An antibody Fv against the toxin CcdB

One loop leucine stood out in this site on CcdB, a toxin from Yersiniaceae: in the starting model, the third complementarity-determining regions (CDRs) of both antibody chains converged on it. Every structure and outcome described here was a computed prediction, unverified by measurement.

Target: MAQFDVYENRGDGKNLYPYFMDIQNPLFERLNERVVIPLTSLSNLRPVRHLHPLVRIHNQQYVLMTNLLTSISTTQLRHEPEFNADIHRADVVAALDLLVTGI

Starting design: VH: QVQLVQSGAEVKKPGSSVKVSCKASGGSLLAHFVSWVRQAPGQGLEYLGWILIVLDKAKYNEKFKGRVTITADKSTSTAYMELSSLRSEDTAVYYCARLSLSPVFDDVKDYWGQGTMVTVSS VL: DVVMTQSPLSLPVTLGQPASISCRSSQSLLDIGGTNLLYWFQQRPGQSPRRLIYKASSRDSGVPDRFSGSGSGTDFTLKISRVEAEDVGVYYCMQTLQMLPTFGQGTKLEIK

Computed backbone of the complex, before any changes:
Amino acid sequence: MAQFDVYENRGDGKNLYPYFMDIQNPLFERLNERVVIPLTSLSNLRPVRHLHPLVRIHNQQYVLMTNLLTSISTTQLRHEPEFNADIHRADVVAALDLLVTGI
Amino acid sequence: QVQLVQSGAEVKKPGSSVKVSCKASGGSLLAHFVSWVRQAPGQGLEYLGWILIVLDKAKYNEKFKGRVTITADKSTSTAYMELSSLRSEDTAVYYCARLSLSPVFDDVKDYWGQGTMVTVSS
Amino acid sequence: DVVMTQSPLSLPVTLGQPASISCRSSQSLLDIGGTNLLYWFQQRPGQSPRRLIYKASSRDSGVPDRFSGSGSGTDFTLKISRVEAEDVGVYYCMQTLQMLPTFGQGTKLEIK
């Protein structure tokens, strides 16, 4: 489990949110929960600029639903991630700041 | 079993500040939204704001015009709510709560502190 | 701000009879995929609140099936099919758009 790892969602809601991104700071790796942001297909909505970064997964575009960030049990993260999205760090951090400040 | 334990009741003078603490027993607050909600005597619930401790991010109800500050101590897994420039209408029970704010996953139980009575009197 | 308006504000009910509480939002609470960002809470006398319903219609674990939520968009309803003595308290709807919650005013349910 690493920050910006993208996982396939194998639980409830996988039809609408097939993936989620782990955004938890590495300092908190011992916790039994992690903060994640769900990803949905670009076909499901028109992304809000800067709030909803785009992430390419297996040649398809997905929308990072920053306003739906949530906590999940580490038991849902026992499978291998698809990839690490650290390349999107700046966009994700900016989206989180926009969520809390309303810039 | 998770329990949220808040600091004790406080009596404050107008113009001063109050800081209420919230700590989980039997679990952690670090990876969860910690919400602050108040209830004046005989009145409804009013949402103040939340913190997500592991990200060091907080969001506030604009009604309080910067009078509310929500912080945390990561080493003790403790959340704090500070309300400054107190007025008599700030007399209320202040709750912390571990609430899910996202509908993505169905199975997240809410946990509430016991409440902290803050009385502002001249 | 998203304004949540409940009606009625006071609801006296005879034991064993149904109760219905309305909640109206100043904005649509639909998110993508048709999910409604609406929650119902119960506060019994002298107690902290507890969540009953999430996503407008999904009951929390341990909530009796006599409680049901319905509605979509701007109009929502909490129903109690048969009111019991332990149902006395204040009921609140809450929205979570943009992760900035607001509550309705509350509906006080009493046994008459």

That residue was target Leu68. Around it, CDR-H1 reached target Phe28 and Glu33, CDR-H2 met target Asp97 and Val100, and CDR-L1 lay against target Leu45. Numbering is sequential along each chain and follows no antibody scheme. The starting design served as the first running best.

1. With heavy-chain p.Phe33Arg, the modeled complex seemed far more loosely bound. Phenylalanine in CDR-H1 had rested against target Leu69, whereas the arginine variant could not be placed reliably. Trading a nonpolar ring for a charged group beside a leucine probably cost hydrophobic contact and imposed a desolvation penalty.

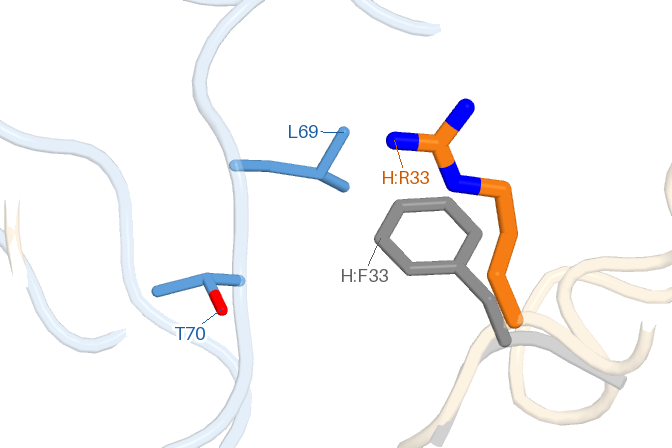
Heavy-chain p.Phe33Arg, with the old side chain gray, the new one orange, and target Leu69 and Thr70 blue. Only one of the repeated predictions is pictured each time, with dashes for its possible hydrogen bonds; the text counts only contacts that most of the models share.

2. Heavy-chain p.Phe33His was flagged as probably far looser than the running best in its predicted binding. No dependable arrangement emerged to show whether histidine still met target Leu69. Histidine is aromatic but smaller and more polar, so both substitutions suggested that the hydrophobic surface of phenylalanine mattered.

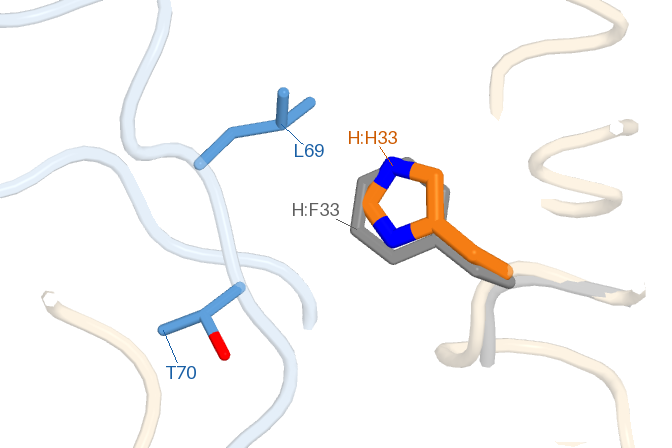
Heavy-chain p.Phe33His, overlaid on the earlier pose beside target Leu69 and Thr70.

3. With light-chain p.Asp31Trp, the binder was expected to bind much less tightly. The CDR-L1 aspartate had only grazed target Tyr17 and Leu68, and the variant's binding geometry was uncertain. Losing such light contacts hardly explained the result, although the bulky indole may have been difficult to accommodate.

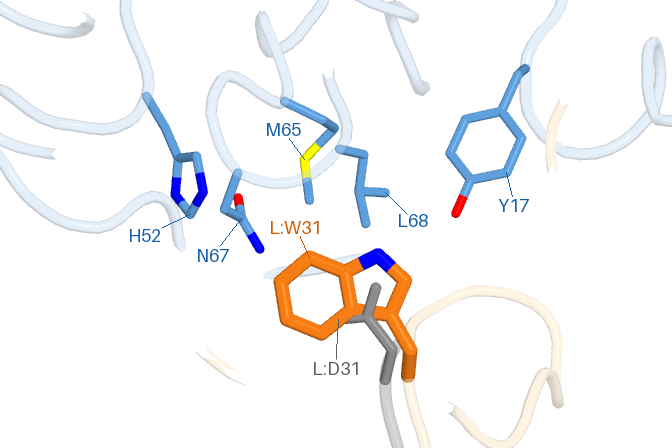
Light-chain p.Asp31Trp, overlaid on the earlier pose near target Tyr17, Met65 and Leu68.

4. In the heavy-chain p.Ser102Gly variant, predicted recognition of the target was far poorer than in the running best. This CDR-H3 serine had touched target Leu68 and hydrogen-bonded to its backbone. The glycine model was unreliable, but removing the hydroxyl and making the loop more flexible plausibly undermined that anchor.

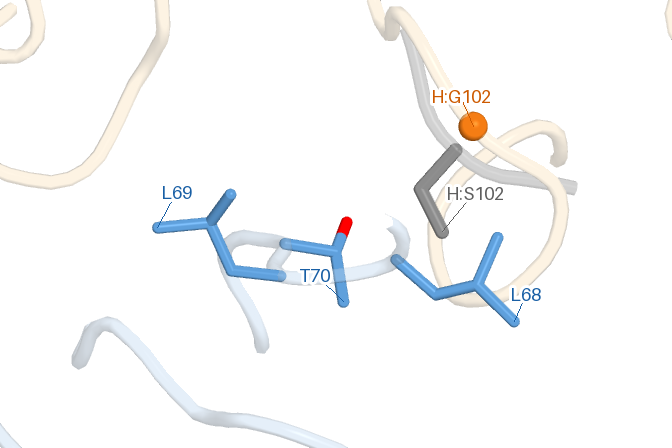
Heavy-chain p.Ser102Gly, overlaid on the earlier pose beside target Leu68, Leu69 and Thr70.

5. When heavy-chain p.Ser102Arg was modeled, the complex with the target was greatly destabilized. No trustworthy contacts replaced those of serine with target Leu68. Arginine can donate hydrogen bonds but was probably too long to sit so near the target backbone. Together with glycine, it pointed to a need for a small polar side chain.

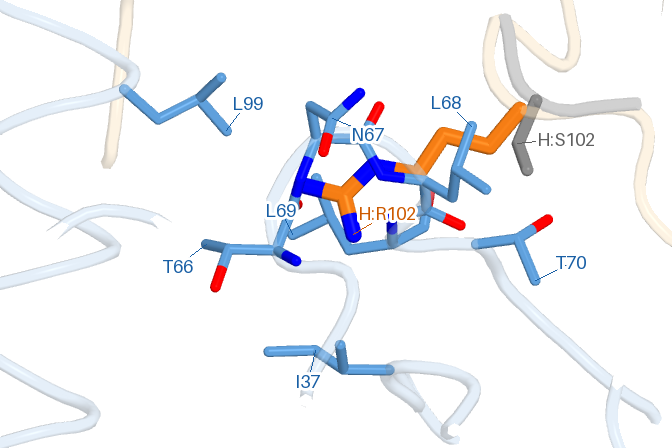
Heavy-chain p.Ser102Arg, overlaid on the earlier pose among target Asn67, Leu68, Leu69 and Thr70.

6. Against the running best, light-chain p.Leu100Ile was predicted to make a much poorer binder. The CDR-L3 leucine had no consistent contact with the target, and the variant settled into no clear binding mode, so contacts offered no explanation. Moving the side-chain branch nearer the backbone may have disturbed the antibody's own packing.

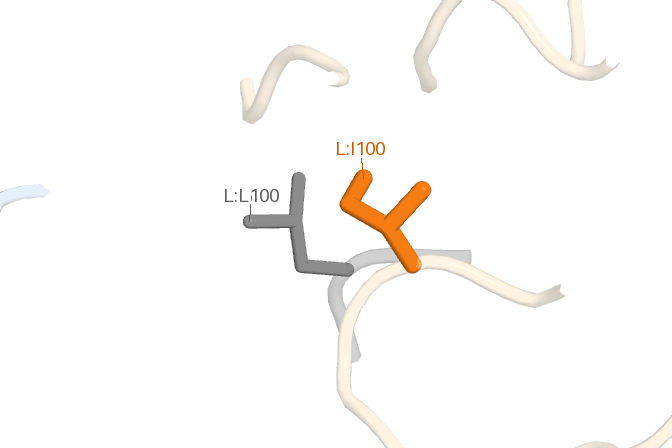
Light-chain p.Leu100Ile, with no target residue near enough to be drawn.

7. With heavy-chain p.Lys59Trp, the computed complex seemed much more loosely bound. The CDR-H2 lysine had hydrogen-bonded to the backbone of target Leu99 while lying against target Val100. Tryptophan's placement remained uncertain; its rigid rings presumably could not imitate a flexible chain ending in a hydrogen-bond donor.

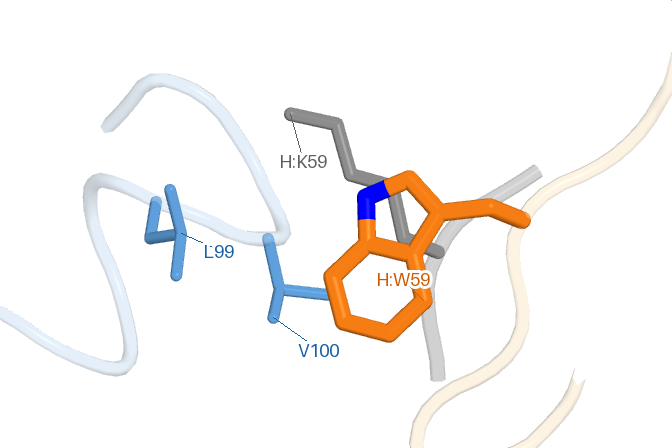
Heavy-chain p.Lys59Trp beside target Leu99 and Val100.

8. Heavy-chain p.Leu52Ile was flagged as probably tighter than the running best in its predicted binding, and was carried forward. Leucine in CDR-H2 had touched target Val35 and Leu69. Isoleucine kept only Leu69, and heavy-chain Val54 also lost contact with target Val35. These losses did not explain the gain, though β-branching may have suited the local backbone.

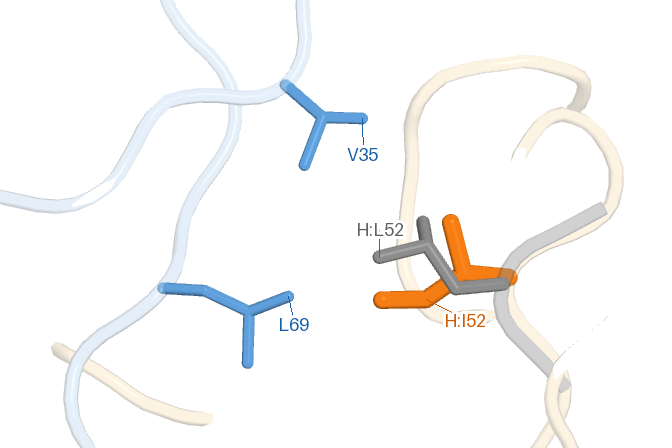
Heavy-chain p.Leu52Ile beside target Val35 and Leu69.

9. With light-chain p.Met99Phe, the binder was expected to bind far less tightly. Both side chains at this CDR-L3 position met target Asn67, Leu68, Leu69 and Leu99, so the contacts alone left the result unexplained. Flexible methionine perhaps followed this surface better than a flat, rigid ring could.

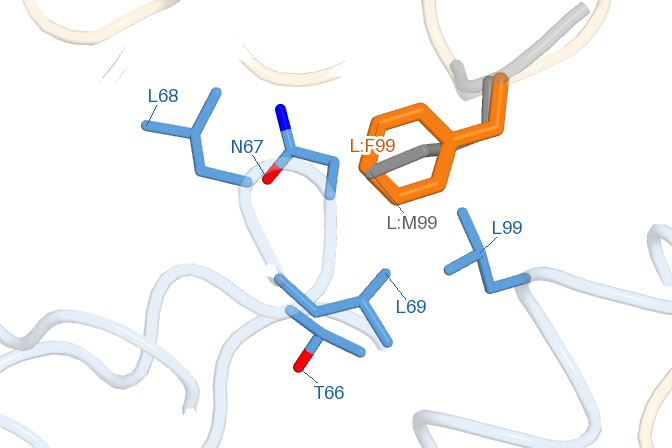
Light-chain p.Met99Phe among target Asn67, Leu68, Leu69 and Leu99.

10. In the light-chain p.Asp31Glu variant, predicted recognition of the target was improved over the running best. Aspartate, which by then rested on target Leu68, gave way to a glutamate hydrogen-bonded to target Tyr17. The extra methylene probably brought the carboxylate within reach of the tyrosine. Heavy-chain His32 and Val104 lost contact with target Ser71 and Pro38, respectively, but the substitution was retained.

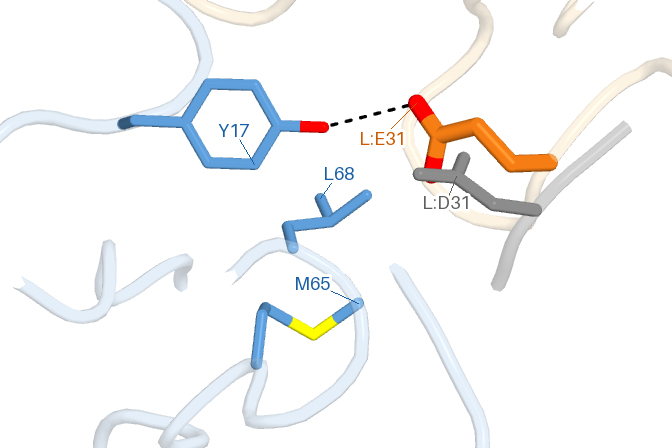
Light-chain p.Asp31Glu near target Tyr17, Met65 and Leu68.

11. When heavy-chain p.Phe105Ile + light-chain p.Gln98Met was modeled, the complex was stabilized, and both substitutions were carried forward. In CDR-H3, isoleucine kept phenylalanine's contacts with target Thr70 and Ile72, lost Asn9, and added Tyr17, Phe20 and Pro38. In CDR-L3, glutamine had merely brushed target Leu99 and Ile103, whereas methionine settled against target Leu51 and Asn67. Heavy-chain Ser102 also gained a hydrogen bond to the backbone of target Leu69, and heavy-chain Asp106 no longer lay close to the like charge of target Asp12. Better nonpolar packing and less repulsion may have helped, but neither substitution could be credited alone.

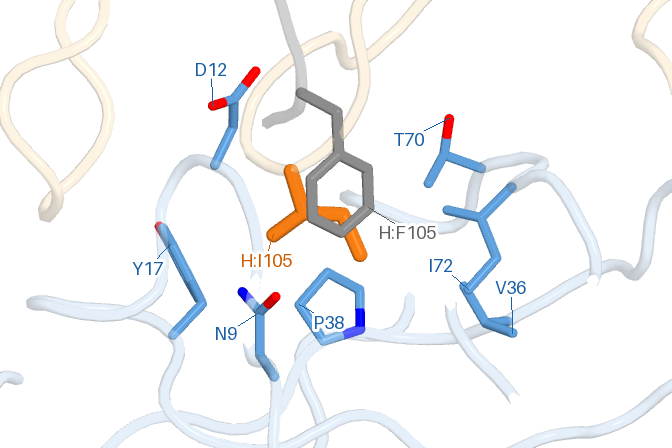
Heavy-chain p.Phe105Ile among target Asn9, Tyr17, Pro38, Thr70 and Ile72.

12. Against the running best, heavy-chain p.Ser100Glu was predicted to make a far poorer binder. The CDR-H3 serine had scarcely reached target Thr70, while glutamate hydrogen-bonded to it, and heavy-chain Pro103 and Val104 gained contacts with target Leu68 and Pro38. However, heavy-chain Ser102 lost its bond to target Leu69, and heavy-chain Leu30 and Ile105 parted from target Phe28 and Tyr17. Heavy-chain Asp106 again approached target Asp12. Accommodating a larger, charged residue apparently cost more than the new hydrogen bond returned.

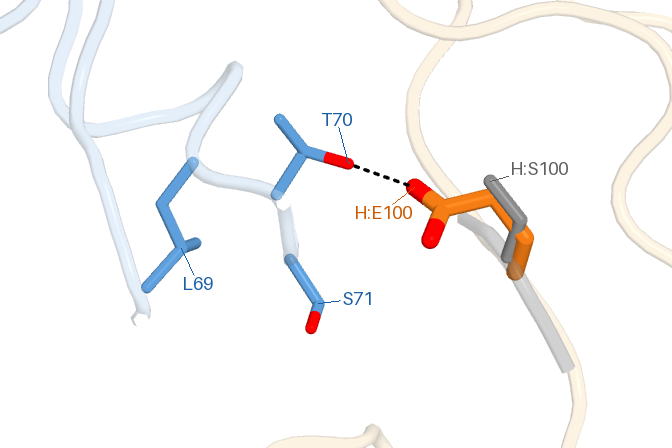
Heavy-chain p.Ser100Glu beside target Leu69, Thr70 and Ser71.

13. With heavy-chain p.Lys59Tyr, the modeled complex seemed far more loosely bound. Lysine's contacts with target Leu99 and Val100 gave way to an ill-defined interface. Like tryptophan, tyrosine can donate a hydrogen bond, so lysine's reach, flexibility or charge was probably what both aromatic residues lacked.

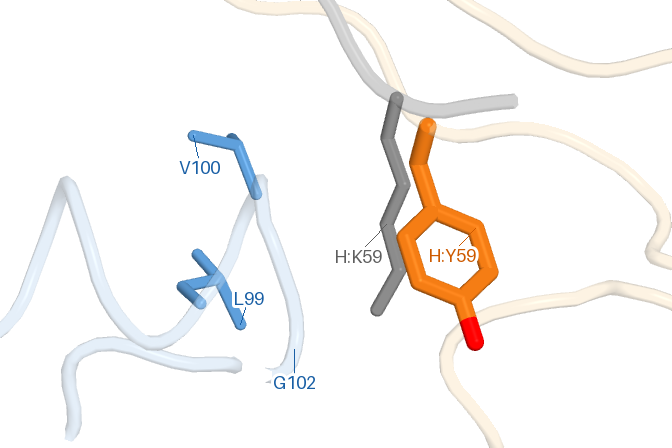
Heavy-chain p.Lys59Tyr near target Leu99, Val100 and Gly102.

14. Light-chain p.Glu31Tyr was flagged as probably tighter in its predicted binding, and became the running best. Glutamate's hydrogen bond to target Tyr17 was exchanged for one to target Asn67, with added packing against Met65 and Leu68. Heavy-chain Ser102 shifted its packing from target Leu68 to Thr70 and lost its bond to Leu69. Heavy-chain Pro103 and Val104 gained target Leu68 and Phe20, while heavy-chain Ile105 lost target Tyr17. A single ring with a hydroxyl seemed to suit this mixed surface better than the broader tryptophan had, although that was tried in an earlier background.

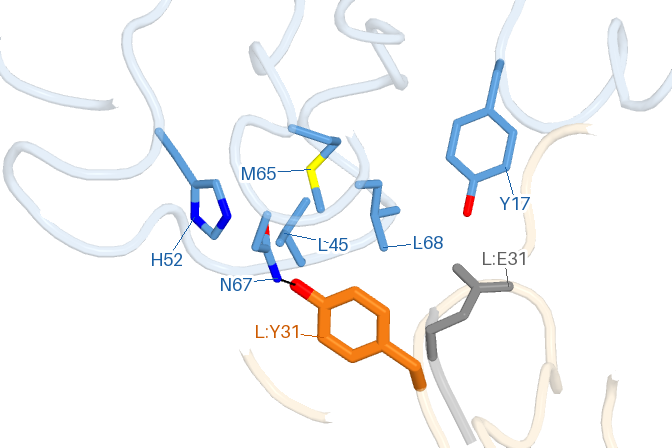
Light-chain p.Glu31Tyr among target Tyr17, Met65, Asn67 and Leu68.

15. With light-chain p.Tyr31Arg, the binder was expected to bind much less tightly. Tyrosine had engaged target Met65, Asn67 and Leu68, whereas arginine yielded no credible placement. Since glutamate and tyrosine had been favored but tryptophan and arginine had not, the position probably had limited room and may also have disfavored positive charge.

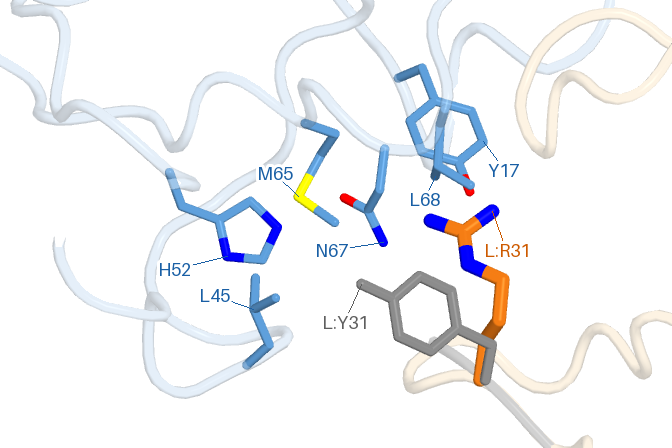
Light-chain p.Tyr31Arg, overlaid on the earlier pose near target Met65, Asn67 and Leu68.

16. In the light-chain p.Ile32Leu variant, predicted recognition was about equal to that of the running best. Both CDR-L1 side chains lay against target Leu16, Tyr17, Thr40, Asn44 and Leu45, and leucine also reached Met65. This patch appeared to accept either isomer, and isoleucine stayed.

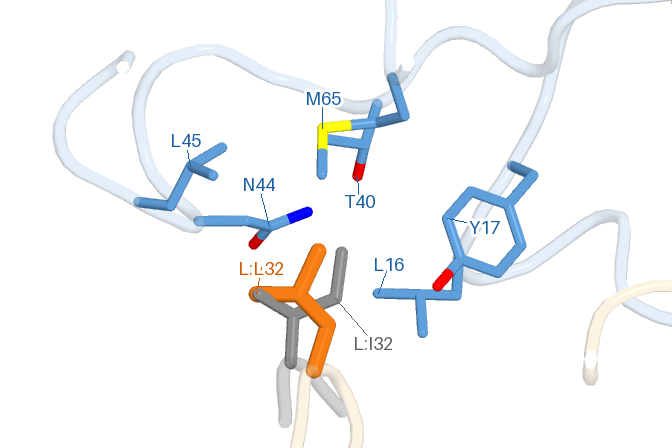
Light-chain p.Ile32Leu among target Leu16, Tyr17, Thr40, Asn44, Leu45 and Met65.

The best design overall was variant 14, predicted to bind far better than the start. Relative to the starting sequence, it carried heavy-chain p.Leu52Ile + p.Phe105Ile and light-chain p.Asp31Tyr + p.Gln98Met, and its interface was modeled with confidence.

Final design: VH: QVQLVQSGAEVKKPGSSVKVSCKASGGSLLAHFVSWVRQAPGQGLEYLGWIIIVLDKAKYNEKFKGRVTITADKSTSTAYMELSSLRSEDTAVYYCARLSLSPVIDDVKDYWGQGTMVTVSS VL: DVVMTQSPLSLPVTLGQPASISCRSSQSLLYIGGTNLLYWFQQRPGQSPRRLIYKASSRDSGVPDRFSGSGSGTDFTLKISRVEAEDVGVYYCMQTLMMLPTFGQGTKLEIK

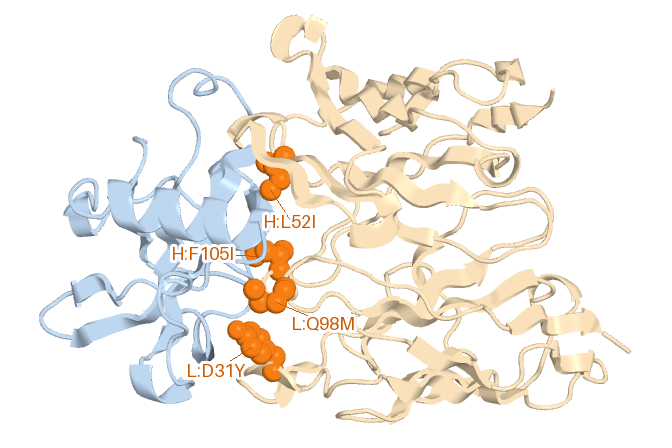
The whole final complex, with the target pale blue, the binder pale orange, and side chains differing from the start as orange spheres.

The predictions favored a binder that surrounded the target loop from Met65 to Leu69 with closely fitted nonpolar surfaces and well-placed hydrogen bonds. In the heavy chain, that meant a hydrophobic ring at 33 and isoleucine at 52 against target Leu69, with a small polar serine at 102 bonding to the backbone of target Leu68. In the light chain, it meant tyrosine at 31 and flexible methionine at 99, both meeting target Asn67 and Leu68.

Beyond that core, the models favored heavy-chain Lys59 beside target Leu99 and Val100, either isoleucine or leucine at light-chain 32, and heavy-chain Ile105 with light-chain Met98 as a pair. In the heavy chain they disfavored arginine or histidine at 33, large aromatics at 59, glutamate at 100, and glycine or arginine at 102. In the light chain they disfavored tryptophan or arginine at 31, phenylalanine at 99, and even the conservative replacement of Leu100 by isoleucine.